# Fitting a minibinder to a DUF1697 domain-containing protein

How do you grip a surface made largely of loops, where exposed backbone and polar side chains mingle with arginines and tyrosines? Water already suits many of these groups, so a binder must compensate for the water it displaces. That is the problem posed by our target, a DUF1697 domain-containing protein from a Bdellovibrionales bacterium.

Target sequence: MKTHIALLRGINVSGQKSVKMDKLRTLCEKLGFKEVMTYVQSGNIVLKSPLSAPGVEKKLMAGIKKTFGFDVPVLVFSPADFSKVLKGSPYAKQKGVALDRLYVTFLAKPAPKAGLQKLGAISSGKDTFTAKGKFVYLHCPEGYGRSKLSNNVVEKALGLLATTRNWKTINELLEMSKS

Starting binder, 94 residues: SSGLSPEDRAFLEERLEQMNDALDAKDKAAFSRIMREAFREFRRRAEASGRITEGEARILRIFASLDQYYEAGLLDYFEIQDSLRYIIDAVEAA

Modelled complex:
């Protein structure tokens, strides 16, 4: 049994793809996943399965389509991936950086160089980003809501499936994965 | 012409900035009041035209979702920011 952290892209808060968390948990149990937990409304799931991360992604996406009737992209990571994310932020240890202004955009694949150049050309003001593998670390001093580095913009610039979470959520999911 | 009138765009942009301000201030009552007033007035304007555009409909759906989840106390701080970002993206695309 492996512990997986699944991140759903674009449910509930996007104004489309309404997914009730109790129904999502019940679906995961019916799919054979164990010790299923969800966090808030944006599609954060901690679960156990002997499947690989791609296996969990595929099974969960198919189950959501069958149960809810729409496509929801799913990215699955390990607790070790989340630990690496928290250790790897260039911003979290900097003086004067508020943790509630830090975000990470999770990618399906490592960011292509050309896409990062496009993203750098869009980035303006005080916002900064750093890419390491499948993770784009964001520092938005004025908050995510005012940032041009939105999930939609990052997806378009990189040509990759992406989903964004803040620092607090990443920490909460890692803590939940230790149970 | 096919998205948002300049007047409706200016209205939404002003209210979205006020919602960001209330969110930064952690003023739940102000956020709720501004969000619901913006939603009601924008819906009124969109319906008064006699034909709601796809851009308007998308904006209204996100507002409706935000209203439902926010007033139920179901969203954390980032999810509110994320929903607001979705509305702003939809306004920019319209």
């Amino acid at each position: 049994m492996k512990t997986h952290i699944a991140l759903l892209r674009g449910i509930n808060v996007s104004g489309q793809k309404s997914v009730k968390m109790d129904k999502l948990r019940t679906l995961c149990e019916k799919l054979g996943f164990k010790e299923v937990m969800t966090y808030v409304q944006s599609g954060n799931i901690v679960l156990k399965s002997p499947l690989s991360a791609p296996g969990v992604e595929k099974k969960l996406m198919a189950g959501i389509k069958k149960t809810f009737g729409f496509d929801v992209p799913v990215l699955v990571f390990s607790p070790a991936d989340f630990s690496k994310v928290l250790k790897g932020s260039p911003y979290a240890k900097q003086k004067g950086v508020a943790l509630d202004r830090l975000y990470v955009t999770f990618l399906a694949k490592p960011a292509p160089k050309a896409g990062l150049q496009k993203l750098g050309a869009i980035s303006s003001g005080k916002d900064t980003f750093t890419a390491k593998g499948k993770f784009v670390y964001l520092h938005c001093p004025e908050g995510y809501g005012r940032s041009k580095l939105s999930n939609n913009v990052v997806e378009k610039a990189l040509g990759l499936l992406a989903t964004t979470r803040n620092w607090k959520t990443i920490n909460e999911l890692l803590e939940m994965s230790k149970s | 012409s096919s998205g948002l009138s300049p007047e409706d765009r200016a209205f939404l942009e002003e209210r979205l900035e006020q919602m960001n301000d209330a969110l930064d201030a952690k003023d739940k009552a102000a956020f709720s009041r501004i969000m619901r007033e913006a939603f009601r007035e924008f819906r009124r304007r969109a319906e008064a035209s006699g034909r709601i555009t796809e851009g308007e409909a998308r904006i209204l759906r996100i507002f409706a979702s935000l209203d439902q989840y926010y007033e139920a106390g179901l969203l954390d701080y980032f999810e509110i920011q994320d929903s607001l970002r979705y509305i702003i993206d939809a306004v920019e695309a319209a």

Every structure and every verdict on binding here comes from computation, not measurement. Each round edits the best design so far, the current lead, and is judged against it.

## Round 1

Would you expect K26V/Y69F to destabilise the binder–target complex?

Result: Yes, the complex is predicted to be greatly destabilised.

In the lead, Tyr69 on binder helix 3 rests against target Asn12 and hydrogen-bonds to it, while binder loop residue Lys26 has no steady partner. Phenylalanine keeps the ring but lacks the hydroxyl, so a lost hydrogen bond is plausible. However, the variant cannot be placed reliably on the target, and either edit could be responsible. We keep the starting design.

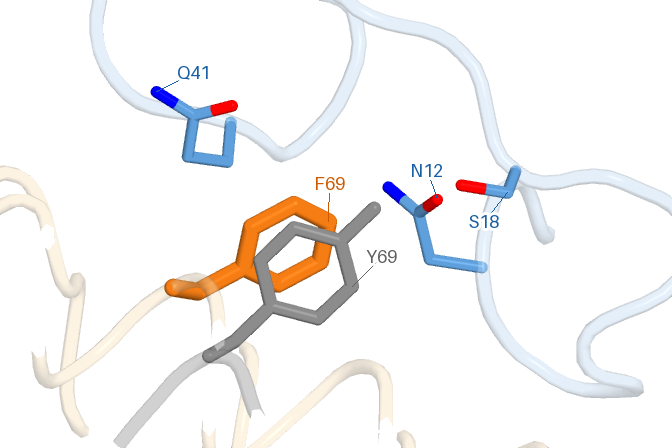
Y69F near target Asn12, Ser18 and Gln41, with the old side chain gray, the new one orange and target residues blue. The close-ups each come from a single predicted structure, whose polar contacts are dashed; only those that persist from model to model count as bonds in the text.

## Round 2

Is L74Y/D76K/F78L deleterious to binding?

Result: Yes, it is predicted to be severely deleterious, and we discard it.

Binder loop residues Leu74 and Asp76 originally touch target Gln41 and Val40, respectively. On binder helix 4, Phe78 nestles among target Tyr103, Tyr144, Thr164, Arg165 and Asn166. Leucine may fill that space less well than a broad ring, but without a trustworthy model of this complex we cannot apportion blame.

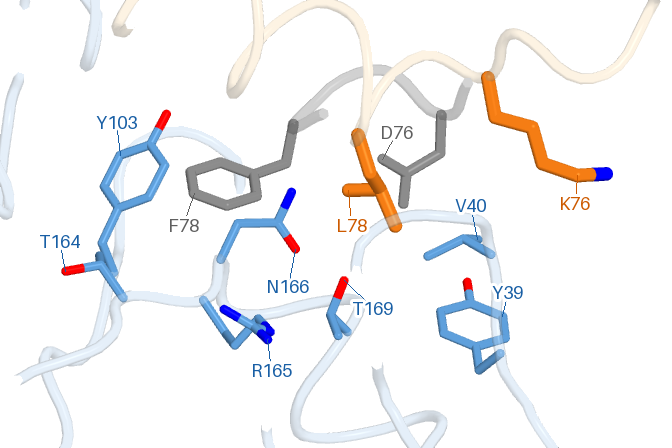
F78L/D76K with target Val40, Tyr103, Thr164, Arg165 and Asn166.

## Round 3

Can you tell me whether binding gets worse or better with F78T/R85K?

Result: Worse, the prediction says, so the lead stands.

Binder Thr78 hydrogen-bonds to target Asn166 but abandons the ring's other neighbours, including the tyrosines. Further along helix 4, binder Lys85 keeps arginine's bond to the target Ser147 backbone, yet loses the bond to Gly145 and the packing against Tyr144. Both smaller side chains cover less of the site, which probably explains the decline.

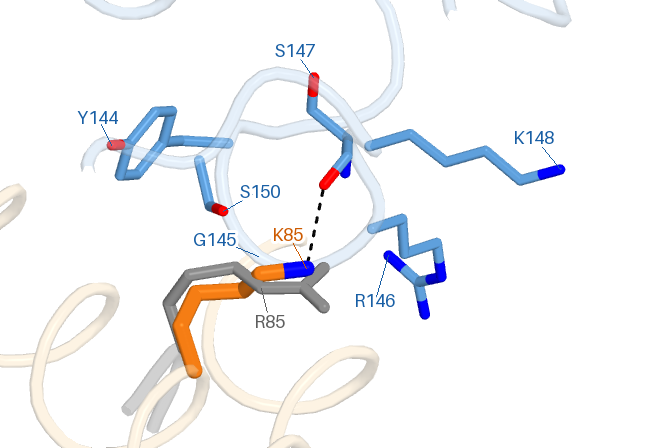
R85K beside target Tyr144, Gly145, Ser147 and Ser150.

## Round 4

Would you expect N20Y/E79Q to loosen this binder's hold?

Result: Yes, the modelled hold loosens sharply, and neither edit is kept.

On binder helix 1, Tyr20 retains asparagine's contact with target Arg146 and adds Gly145. The losses centre on helix 4. There, binder Glu79 fits against target Val13, Val40, Gln41 and Ser42, hydrogen-bonding to the Gln41 and Ser42 backbone and the Ser42 side chain. Glutamine merely touches Val40. A carboxylate accepts hydrogen bonds through both oxygens, and this loop may suit an amide poorly.

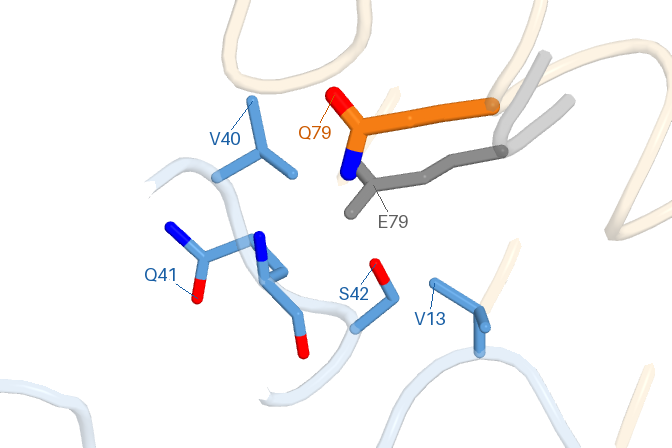
E79Q with target Val13, Val40, Gln41 and Ser42.

## Round 5

Where does F78Y/E79Q land relative to the current lead?

Result: Below it in predicted binding, so we set it aside.

Binder Tyr78 leaves the target's tyrosines, lying against Val40, Asn166 and Lys168 and hydrogen-bonding to that lysine. Binder Gln79 bonds to the target Asn12 backbone instead of Gln41 and Ser42. These substitute bonds may explain why the drop is smaller than in round 4.

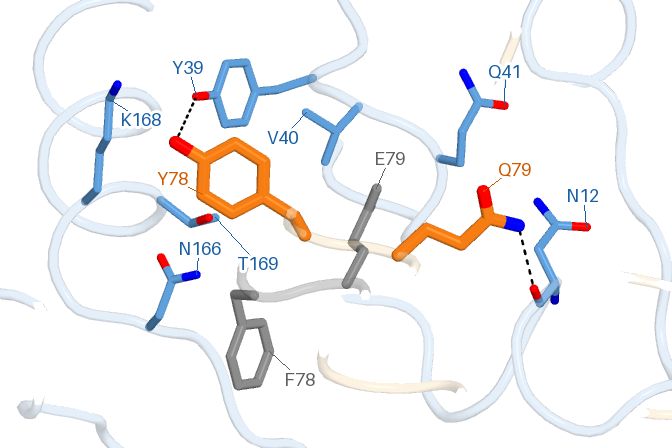
F78Y/E79Q among target Asn12, Val40, Gln41, Asn166 and Lys168.

## Round 6

How would binding shift if the binder took on R58Q/D82M?

Result: It is predicted to strengthen, and this variant becomes the lead.

Asp82 on binder helix 4 only grazes target Val13 and Tyr144, whereas methionine settles against Val13 and Ser42. A flexible, nonpolar chain plausibly suits the valine better than a charge that must shed water. On binder helix 3, Gln58 gains a hydrogen bond to target Gln16, where arginine has no lasting contact. Either edit may contribute.

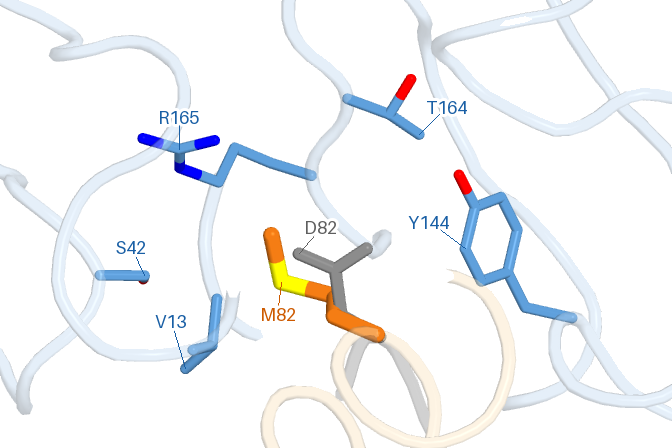
D82M near target Val13, Ser42 and Tyr144.

## Round 7

Would you expect N20F/I88K to destabilise the complex?

Result: No, the complex is predicted to be stabilised, and both edits carry forward.

Binder Phe20 lies against target Gly145 as well as Arg146, extending asparagine's reach. A flat ring can sit well against glycine backbone and arginine. Lys88 on binder helix 4 stays marginal, like the isoleucine it replaces, while binder Gln81 gains a hydrogen bond to the target Gly145 backbone. The ring is an attractive explanation, but it is not tested alone.

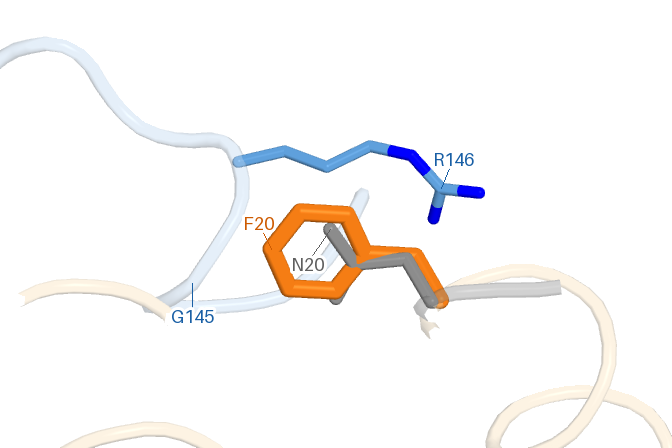
N20F beside target Gly145 and Arg146.

## Round 8

Is F20H/E79T deleterious to binding?

Result: Yes, strongly so in the prediction, and the lead is unchanged.

Binder His20 preserves phenylalanine's contacts. Binder Thr79, however, reaches only target Val13, forfeiting the hydrogen bonds to Gln41 and Ser42. Binder Ser83 also loses its bond to the target Val13 backbone. Threonine, short and neutral, seems unable to do glutamate's job.

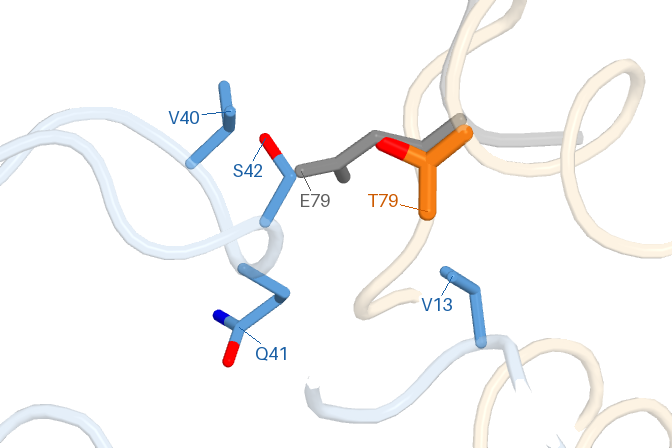
E79T with target Val13, Val40, Gln41 and Ser42.

## Round 9

Does binding get worse or better with L74G/Q81M/M82E?

Result: Much worse, by prediction, so we drop these edits.

Binder Gly74 trades leucine's packing against target Gln41 for a backbone hydrogen bond. Binder Met81 touches target Gly145 but lacks glutamine's bond to it. Binder Glu82 keeps target Val13 and loses Ser42. Returning a negative charge here may be costly, consistent with round 6, although the other edits could matter as much.

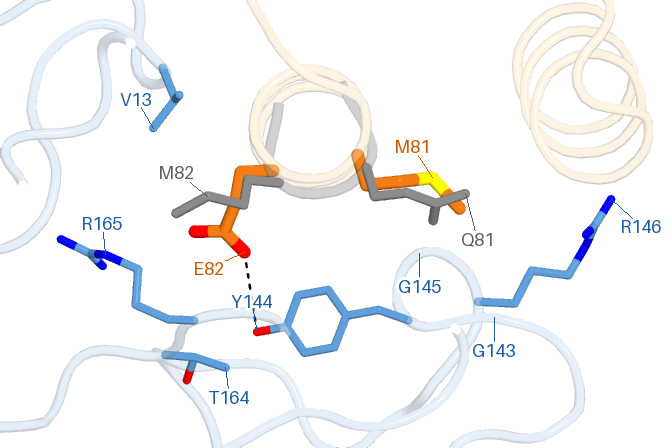
M82E/Q81M near target Val13, Tyr144 and Gly145.

## Round 10

Would you expect G55A/Y77E/L84G to loosen the binder's hold?

Result: No, the computed hold tightens, giving us a new lead.

Binder positions 55, on helix 3, and 84, on helix 4, make no steady target contact before or after. Binder residue 77 only brushes target Arg101, as tyrosine or glutamate. Elsewhere, binder Arg85 gains packing against target Ser147, and binder Ile62 loses target Ser14. The contacts do not really explain this gain.

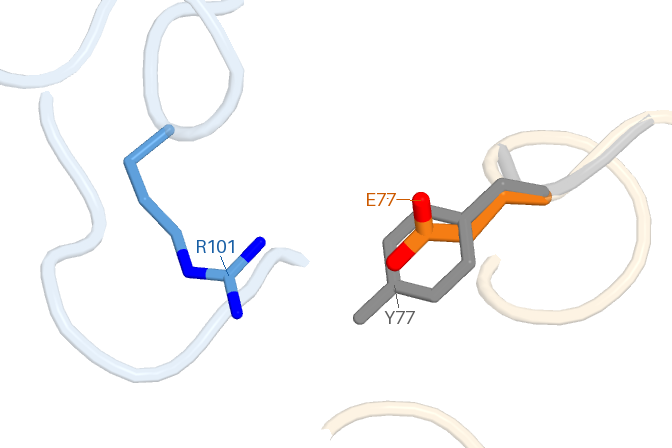
Y77E near target Arg101.

## Round 11

Where does E17K/E77V land relative to the current lead?

Result: Below it in modelled binding, so both glutamates stay.

Glu17 on binder helix 1 forms a salt bridge with target Arg146; lysine brings a like charge and hardly touches it. Binder Val77 gives up glutamate's faint contact with target Arg101. The likely lesson is that acidic side chains suit this arginine-bearing edge.

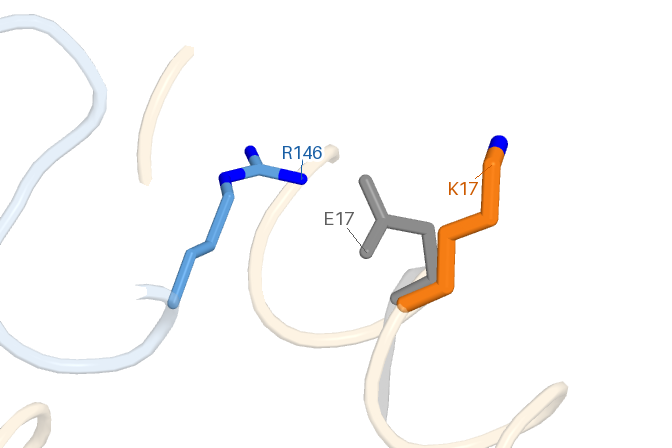
E17K beside target Arg146.

## Round 12

How would binding shift with Y69N/R85T?

Result: It is predicted to stay about the same, and we retain the lead.

Binder Asn69 still hydrogen-bonds to target Asn12, now to its backbone. Binder Thr85 keeps much of arginine's packing but loses its bonds to the target Gly145 and Ser147 backbone. Meanwhile, binder Lys88 picks up bonds to the backbone of target Gly145 and Arg146, which may compensate.

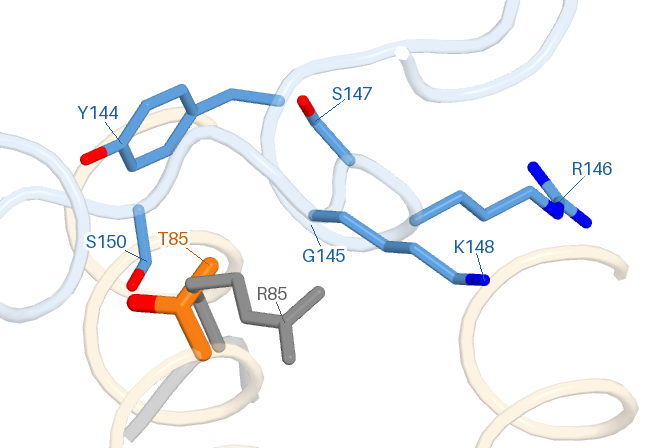
R85T with target Tyr144, Gly145, Arg146, Ser147 and Ser150.

## Round 13

Would you expect E79Q/Y86T to destabilise the complex?

Result: Yes, predicted stability falls steeply, and the variant is rejected.

Binder Gln79 again touches only target Val40, without glutamate's hydrogen bonds. On the same helix, binder Tyr86 covers target Val13 and Ser14, but threonine makes no steady contact. Both losses probably count, and a new salt bridge from binder Glu77 to target Arg101 does not offset them.

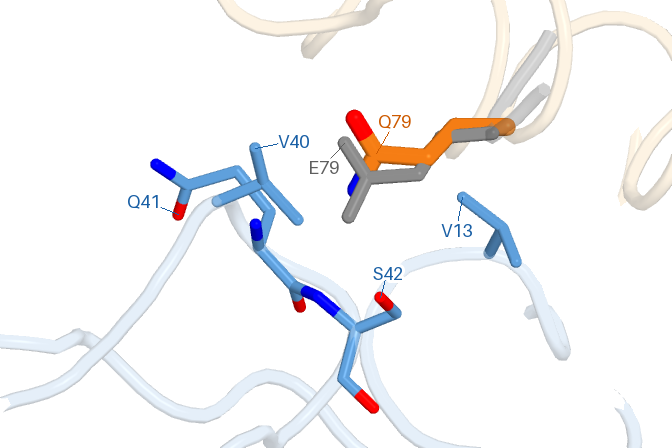
E79Q beside target Val13, Val40, Gln41 and Ser42.

## Round 14

Is L74T/E79Q/M82I deleterious to binding?

Result: Yes, the computed penalty is large, so the lead holds.

Binder Thr74 scarcely reaches leucine's partner, target Gln41. Binder Ile82 keeps target Val13 but exchanges Ser42 for Tyr144. Binder Gln79 lies against target Gln41 and Ser42 without hydrogen-bonding to them, suggesting that proximity alone is insufficient, though the companion edits cloud the comparison.

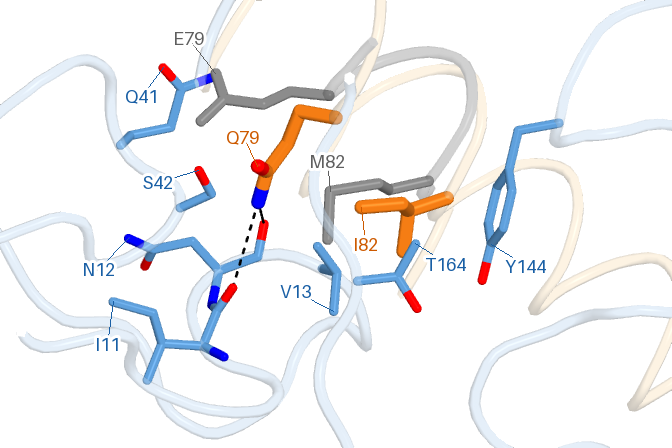
E79Q/M82I among target Val13, Gln41, Ser42 and Tyr144.

## Round 15

Can you tell me whether Y69V/Q81Y/D89N makes binding worse or better?

Result: Far worse, according to the prediction, and we keep none of it.

Binder Val69 loses target Asn12 altogether. Binder Tyr81 leans on target Tyr144 and Gly145 but gives up glutamine's bond to the backbone. On binder helix 4, Asn89 loses aspartate's hydrogen bonds to target Ser150 and Asn152. Each edit removes polar pairing, which the added ring apparently cannot replace.

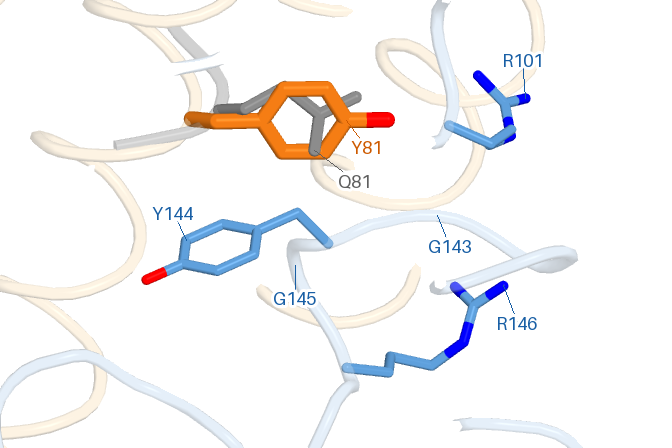
Q81Y near target Arg101, Tyr144 and Gly145.

## What does this target want?

The best design is the round 10 lead, carrying N20F/G55A/R58Q/Y77E/D82M/L84G/I88K. Its predicted binding is far better than the starting design's, and its interface is modelled with confidence.

Final sequence: SSGLSPEDRAFLEERLEQMFDALDAKDKAAFSRIMREAFREFRRRAEASGRITEAEAQILRIFASLDQYYEAGLLDEFEIQMSGRYIKDAVEAA

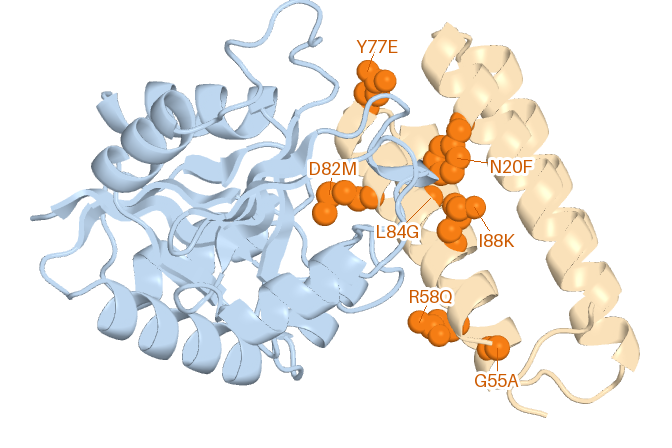
The final complex, with the target pale blue, the binder pale orange and side chains that differ from the start as orange spheres.

The predictions favor an interface carried by binder helix 4. Its clearest feature is Glu79, whose carboxylate bonds to target Gln41 and Ser42. Every variant replacing it fares worse, even with glutamine, although each carries other edits. Around it, the favored binder has Phe78 against the target's tyrosines, nonpolar Met82 and aromatic Tyr86 against target Val13, and hydrogen bonds from its own Gln81, Ser83, Arg85 and Asp89. Binder Arg85 appears replaceable when a neighbour supplies similar bonds.

On binder helix 1, the predictions favor acidic Glu17, Asp21 and Asp24 around target Arg146, with a ring at binder position 20. They also favor a side chain at binder position 69 that hydrogen-bonds to target Asn12, and leucine at binder position 74 against target Gln41.

Because the edits come in groups, the warnings are inferences: in the binder, avoid neutralising Glu79, shrinking Phe78, putting an acid at position 82, reversing the charge at 17, or removing hydrogen bonding at 69.